# Editing a nanobody against Imm1

The target is the immunity protein Imm1 from Oscillospiraceae, or possibly one domain of it. Its site spans several strands and their neighbouring loops.

Target sequence: MRIKHFGGTEYANNISEFSEILQKRYGNDVNEFWITNDTQDNPCLVILVNKEMANITYFPDGESLGFQSVGCQTGQTNEYCIFYTNTPEEEIEISRDSIISVNKAFEAAKKFFYKREMPDNIEWAEN

Starting nanobody: DVQLQASGGGSVQAGGSLRLSCVASQNITSKYEVGWYRQVPGSQRERVALIVLTIANIAGSVEGRFTISRDNAKNSIYLQMNNLKPEDSAVYYCRADSFTEYWGQGTQVTVSS

Predicted structure:
């Protein structure tokens, strides 16, 4: 399993190594994980993490716009949450409707590690 | 191997408009992140506008003046630049990021007073 994140590109040969990589955080407790199978760019998971919040996206192939997580509306007043892309200082806005817990996103990542398929613990919306 | 071809640059007077285009050799404009960066010689590239998933993220310096869009059927992304200012003069690069990062060759924008 090949993982690109703010710390660089790493390889995990087992679930223990994979889980250790997923715990890595930079800046103000953030990361961006690109998770794919070996030398191919698809299928791919992208996980944005900001503290305990996450967004997860699944790309089945190079033709699809992909699928985003569907989250639950919180008591928050904002319609978006701040995440980071490319560097731990480059802010982006992510729709609140797509936010899930980091634990749920990592559960999905572990399912993907074993099955290389769209994780079934996530409610998905097509983009 | 994916290639990005940027075009649409040129010289305009302040207050003018330009539309930049970026055509991909494969369908990567439907990918996670597509957008535009710019660079003045001697400086680092700076973000101008991104589409991340479905959300446009516009740099504050160009908010209200620039609009990003994509046309996945044409494997293309666009930057509409309105009310151009001399400080917008730069080389504009398109970028697409899936697992592999791809950059266009750049297109020069020059805005005269």
């Amino acid at each position: 399993m090949r993982i690109k994140h703010f710390g660089g590109t790493e390889y995990a040969n087992n679930i223990s190594e994979f889980s250790e990589i997923l715990q890595k955080r930079y800046g103000n407790d953030v990361n961006e994980f690109w998770i794919t199978n070996d030398t191919q760019d698809n299928p791919c998971l992208v996980i944005l993490v900001n503290k305990e919040m996450a967004n997860i996206t699944y790309f089945p192939d190079g033709e699809s716009l992909g699928f985003q997580s569907v989250g639950c509306q919180t008591g928050q007043t904002n319609e978006y949450c701040i995440f980071y892309t490319n560097t731990p200082e480059e802010e982006i806005e992510i729709s609140r409707d797509s936010i899930i817990s980091v634990n749920k996103a990592f559960e999905a990542a572990k399912k993907f590690f074993y099955k290389r398929e769209m994780p079934d613990n996530i409610e998905w919306a097509e983009n | 191997d994916v290639q990005l071809q940027a075009s649409g640059g040129g010289s305009v007077q302040a207050g003018g408009s330009l539309r930049l285009s970026c055509v991909a050799s494969q369908n990567i404009t439907s990918k996670y992140e597509v957008g535009w960066y710019r660079q003045v010689p001697g400086s680092q590239r700076e973000r101008v506008a991104l589409i991340v998933l479905t959300i446009a993220n516009i740099a504050g310096s160009v908010e209200g003046r620039f609009t990003i869009s994509r046309d996945n059927a044409k494997n293309s992304i666009y930057l509409q630049m309105n009310n151009l200012k001399p400080e917008d003069s730069a080389v504009y690069y398109c970028r697409a990021d899936s697992f592999t990062e791809y950059w266009g060759q750049g297109t020069q924008v020059t805005v005269s007073s």

Numbering is sequential along each chain rather than by an antibody scheme. All structures and binding outcomes here are computed, not measured. Each round edits the incumbent, the best design so far, and is compared with it.

## Round 1

Q: Is there any binding benefit from T29→S in CDR1?

A: Yes, a predicted benefit, and it is kept. Threonine has no stable contact, while the smaller serine rests against target G62. Binder K31 gains contacts with target W34, D41 and N42 as binder Y32 loses its packing, so the benefit may come from the loop resettling.

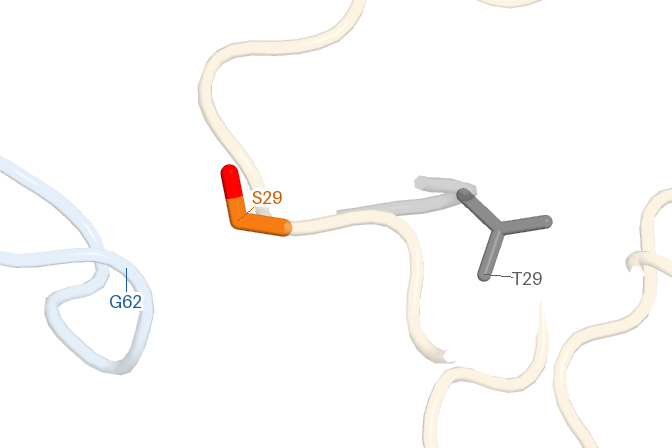
T29→S near target G62, with the old binder laid onto the new pose (old side chain gray, new orange, target blue). Dashes in these pictures mark polar contacts in a single prediction; only those that persist from model to model count as bonds in the text.

## Round 2

Q: Does E33→I in CDR1 give the target a stronger partner?

A: No, a predicted equivalent, so the incumbent stays. Isoleucine still touches target W34. It removes a like charge near target E32 but also a hydrogen bond to target T85, and these effects may cancel.

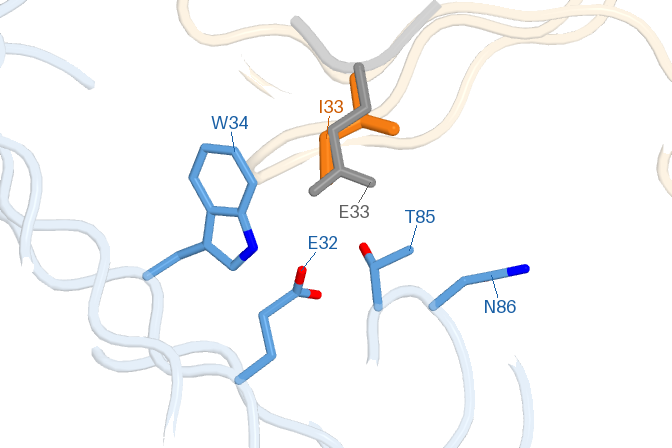
E33→I with target E32, W34, T85 and N86.

## Round 3

Q: Could I55→R in CDR2 boost affinity?

A: Yes, binding is expected to rise, and the edit is kept. Isoleucine only packs against target I94. Arginine packs against and hydrogen-bonds to target Y80 and E93, and forms a salt bridge with E93. A long, positive side chain seems to suit this acidic patch.

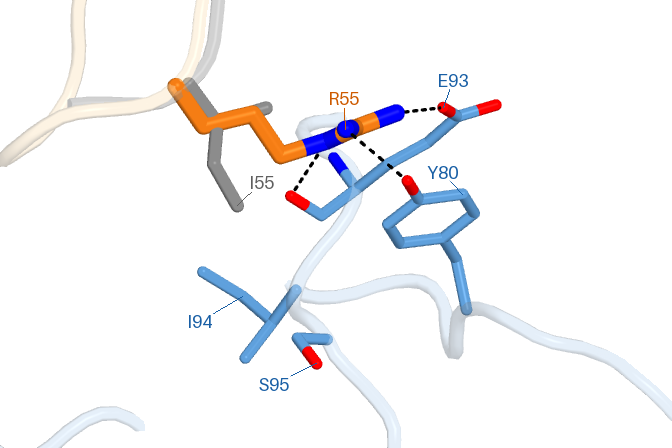
I55→R with target Y80, E93, I94 and S95.

## Round 4

Q: Does T54→L in CDR2 improve binding?

A: No, it is predicted to be roughly neutral and is not kept. Both side chains lie against target N127, so the extra bulk finds no new partner, and binder L53 loses touch with target Q68.

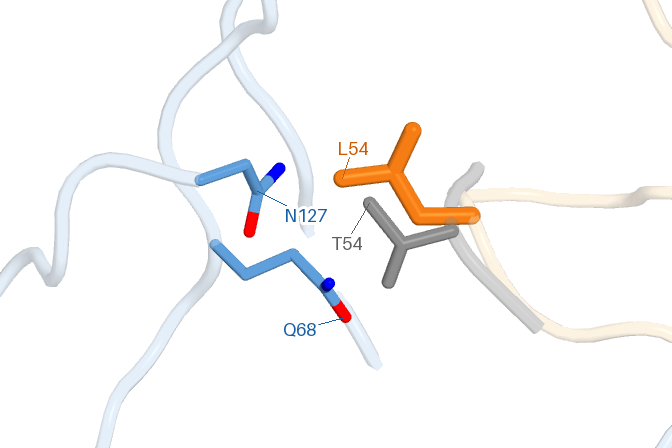
T54→L with target Q68 and N127.

## Round 5

Q: Is the CDR3 variant D97→W/S98→L going to bind worse?

A: Yes, worse in the prediction, and it is dropped. Tryptophan gives up the salt bridge to target K4 and only grazes target N86. Leucine keeps position 98 against target W34, but its backbone hydrogen bond to K4 disappears. Either edit could be responsible.

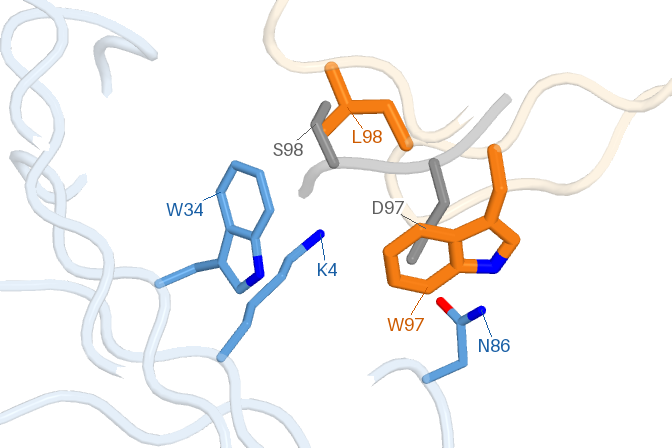
D97→W/S98→L with target K4, W34 and N86.

## Round 6

Q: Is there any binding benefit from R95→S in CDR3?

A: None. It is a large predicted liability and is discarded. Arginine hydrogen-bonds to target N86, whereas serine, probably too short to reach, makes no lasting contact.

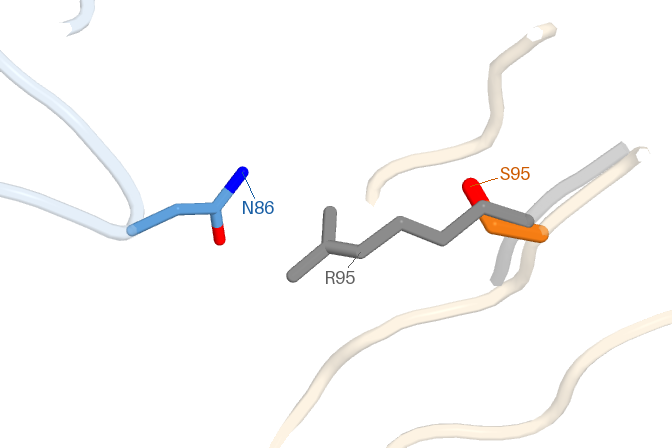
R95→S with target N86.

## Round 7

Q: Does F99→L in CDR3 make a stronger partner?

A: No, a far weaker one in the model, so F99 stays. Its ring lies against target R2, W34, I35, T36, D41 and C44. The variant cannot be placed reliably, which suggests that this surface needs a broad aromatic face.

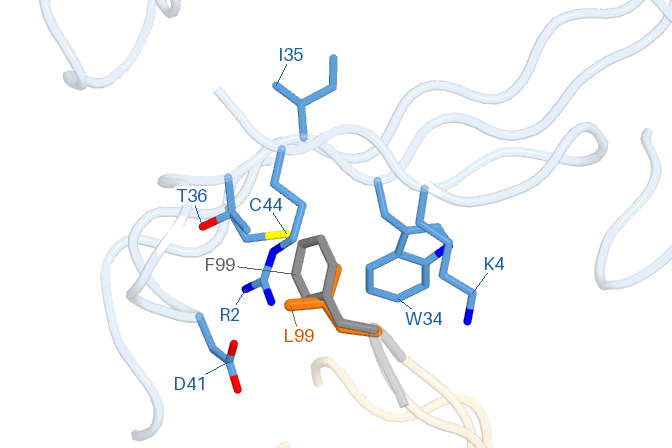
F99→L with target residues including R2, W34, T36 and D41.

## Round 8

Q: Could K31→L in CDR1 boost affinity?

A: No, predicted binding stays level, and the incumbent stands. Lysine packs against target W34 and F59 and hydrogen-bonds to target N42 and the D41 backbone. Leucine merely brushes target L65. New contacts may compensate: binder Y32 reaches W34, and binder S30 bonds to the target G62 backbone.

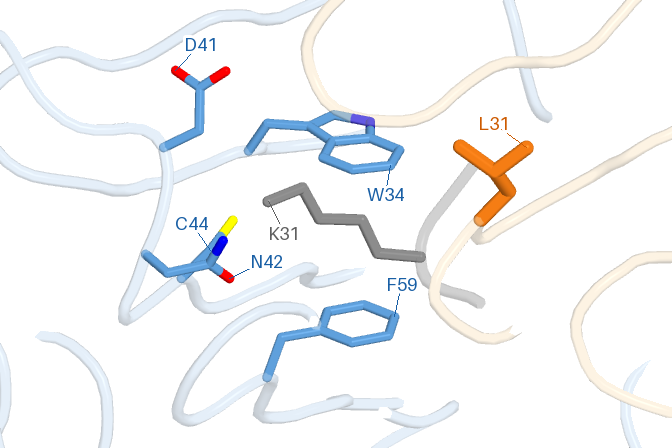
K31→L with target W34, D41, N42 and F59.

## Round 9

Q: Does L50→F in CDR2 improve binding?

A: No, it worsens predicted binding and is dropped. Leucine skims target T85, E90 and I92, while phenylalanine packs against I92. However, binder E33 loses target W34 and binder L53 loses target Q68, so the ring may displace its neighbours.

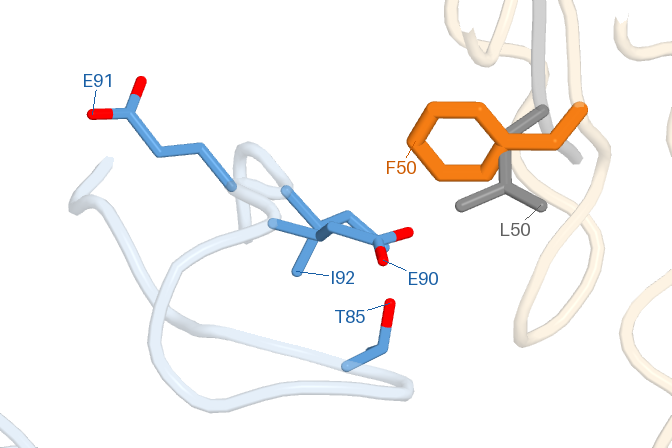
L50→F with target T85, E90, E91 and I92.

## Round 10

Q: Is R55→V/F99→T, spanning CDR2 and CDR3, going to bind worse?

A: Yes, far worse by prediction, and it is discarded. Valine loses the salt bridge and hydrogen bonds at target E93 and Y80. Threonine trades the ring's broad packing for a hydrogen bond to target D41. Earlier rounds suggest both losses matter, though their shares are unknown.

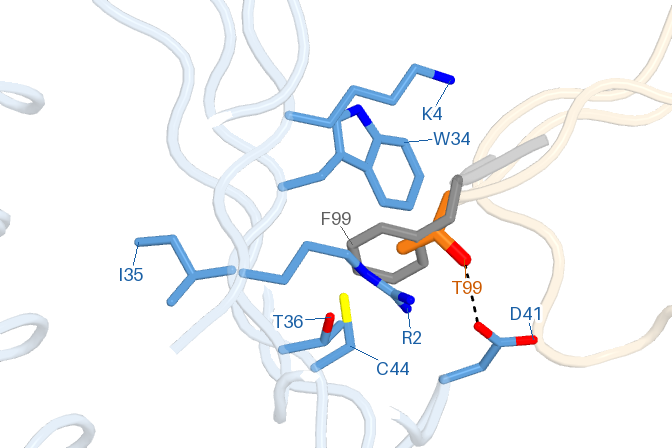
F99→T with target residues including R2, W34, T36 and D41.

## Round 11

Q: Is there any binding benefit from N57→I in CDR2?

A: None. The predicted loss is large, so N57 stays. Asparagine rests against target I92 and hydrogen-bonds to the target E93 backbone. Isoleucine's side chain cannot make that bond, which may be why no dependable binding arrangement emerges.

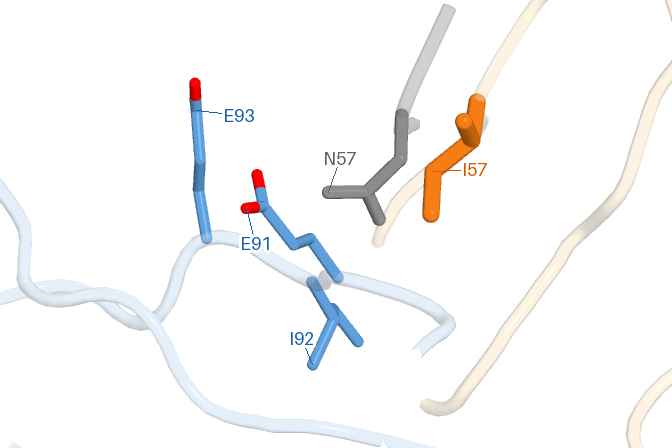
N57→I with target E91, I92 and E93.

## Round 12

Q: Does L53→E in CDR2 give the target a stronger partner?

A: No, it is predicted to be much weaker and is dropped. Leucine nestles against target T57, F59 and Q68, while the variant's position on the target is uncertain. Burying a charge on this uncharged patch is probably costly.

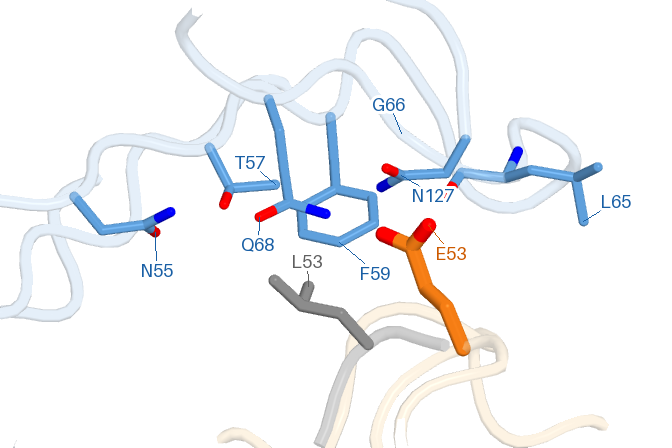
L53→E laid onto the earlier design's pose, with target residues including T57, F59 and Q68.

## Round 13

Q: Could K31→Y/E33→V in CDR1 boost affinity?

A: No, binding is expected to fall, and the incumbent stays. Tyrosine holds none of lysine's contacts, and valine loses target W34 and the hydrogen bond to target T85. Other edits at each position were tolerated singly, so these losses alone do not clearly explain the result.

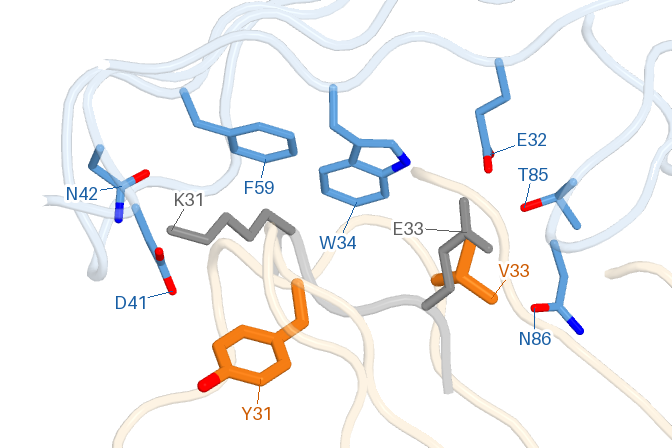
K31→Y/E33→V with target residues including W34, N42, F59 and T85.

## Round 14

Q: Does D97→Y in CDR3 improve binding?

A: Yes, in the prediction, and it is kept. Tyrosine gives up the salt bridge to target K4 but packs against target K4, W34 and N86 and hydrogen-bonds to target E32. Tryptophan made no such contacts in round 5, albeit alongside another edit, so tyrosine's shape and hydroxyl may matter more than bulk.

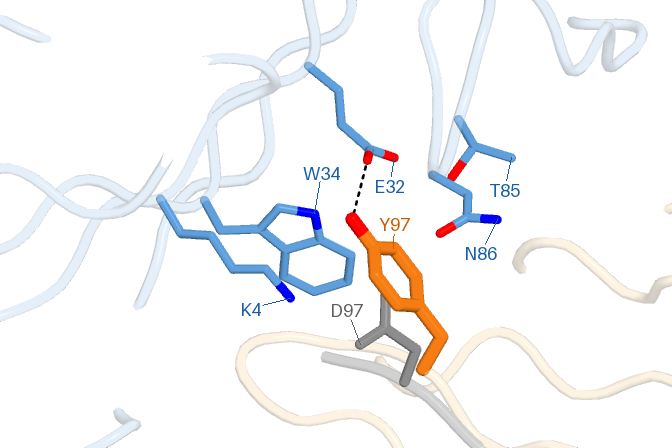
D97→Y with target K4, E32, W34 and N86.

## Round 15

Q: Is K31→S/E101→D, spanning CDR1 and CDR3, going to bind worse?

A: Yes, predicted binding is far worse, and both edits are dropped. Of lysine's contacts, serine retains only target F59. Aspartate loses glutamate's faint touch on target N86, and binder Y97 loses its bond to target E32. Since K31→L was tolerated, lysine's lost bonds are unlikely to be the whole explanation.

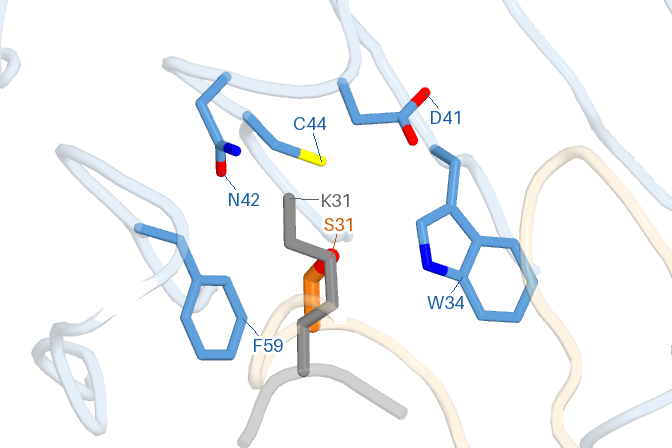
K31→S with target W34, D41, N42, C44 and F59.

## Round 16

Q: Is there any binding benefit from Y32→L/E33→L in CDR1?

A: Yes, a large predicted benefit, and both are kept. L32 packs against target W34, where tyrosine had no consistent contact. L33 removes the like charge near target E32, gives up the hydrogen bond to target T85, and lightly touches target T85, E90 and I92. The binder also shifts, bringing its N27 and S29 against target E63. Removing the charge alone was neutral in round 2, so the new fit may matter more, but neither leucine can be credited separately.

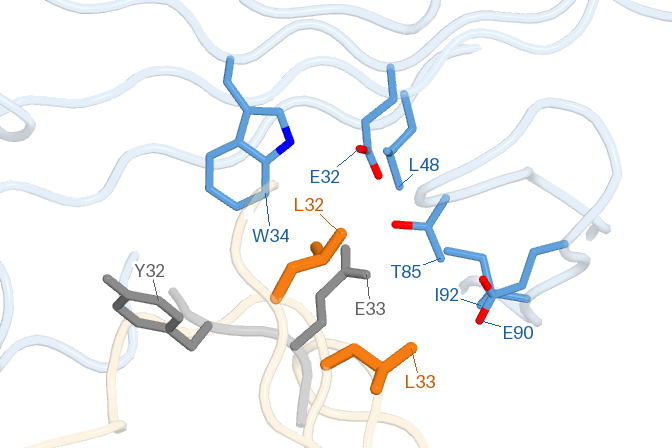
Y32→L/E33→L with target residues including E32, W34, T85 and I92.

## Round 17

Q: Does R55→T/E101→H, spanning CDR2 and CDR3, make a stronger partner?

A: No, a weaker one in the model, so the incumbent stays. Arginine now forms salt bridges with target E79 and E93, and threonine loses both. Histidine removes a like charge near target E90 but forfeits a hydrogen bond to target N86. Either loss could contribute.

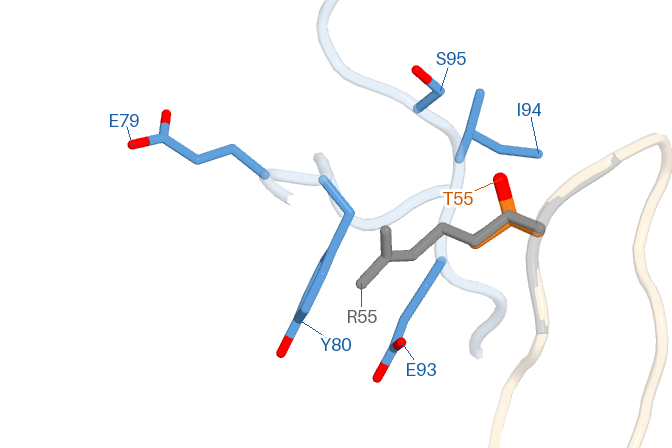
R55→T with target E79, Y80, E93, I94 and S95.

## What Imm1 wants from a binder

The best design carries T29→S/Y32→L/E33→L/I55→R/D97→Y. It has a confidently modelled interface and is predicted to bind far better than the start.

Final sequence: DVQLQASGGGSVQAGGSLRLSCVASQNISSKLLVGWYRQVPGSQRERVALIVLTRANIAGSVEGRFTISRDNAKNSIYLQMNNLKPEDSAVYYCRAYSFTEYWGQGTQVTVSS

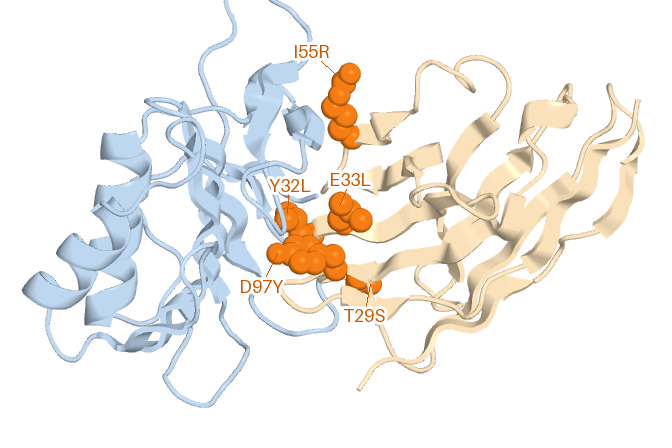
The final complex, with the target pale blue, the binder pale orange and side chains that differ from the start as orange spheres.

In CDR3, the predictions favor an aromatic F99 against target W34, a Y97 that both packs and hydrogen-bonds to target E32, and a long, positive R95, which finally pairs with target E90. In CDR2, they favor hydrophobic L53 against target T57 and Q68, positive R55 beside target E79 and E93, and polar N57 bonding to the E93 backbone. In CDR1, they favor a small S29 and the leucine pair at 32 and 33.

They disfavor shrinking binder positions 95 or 99, putting a negative charge at 53, replacing the amide at 57 with a hydrophobic group, and adding a ring at 50. Leucine at 31 or 54 brings no predicted gain.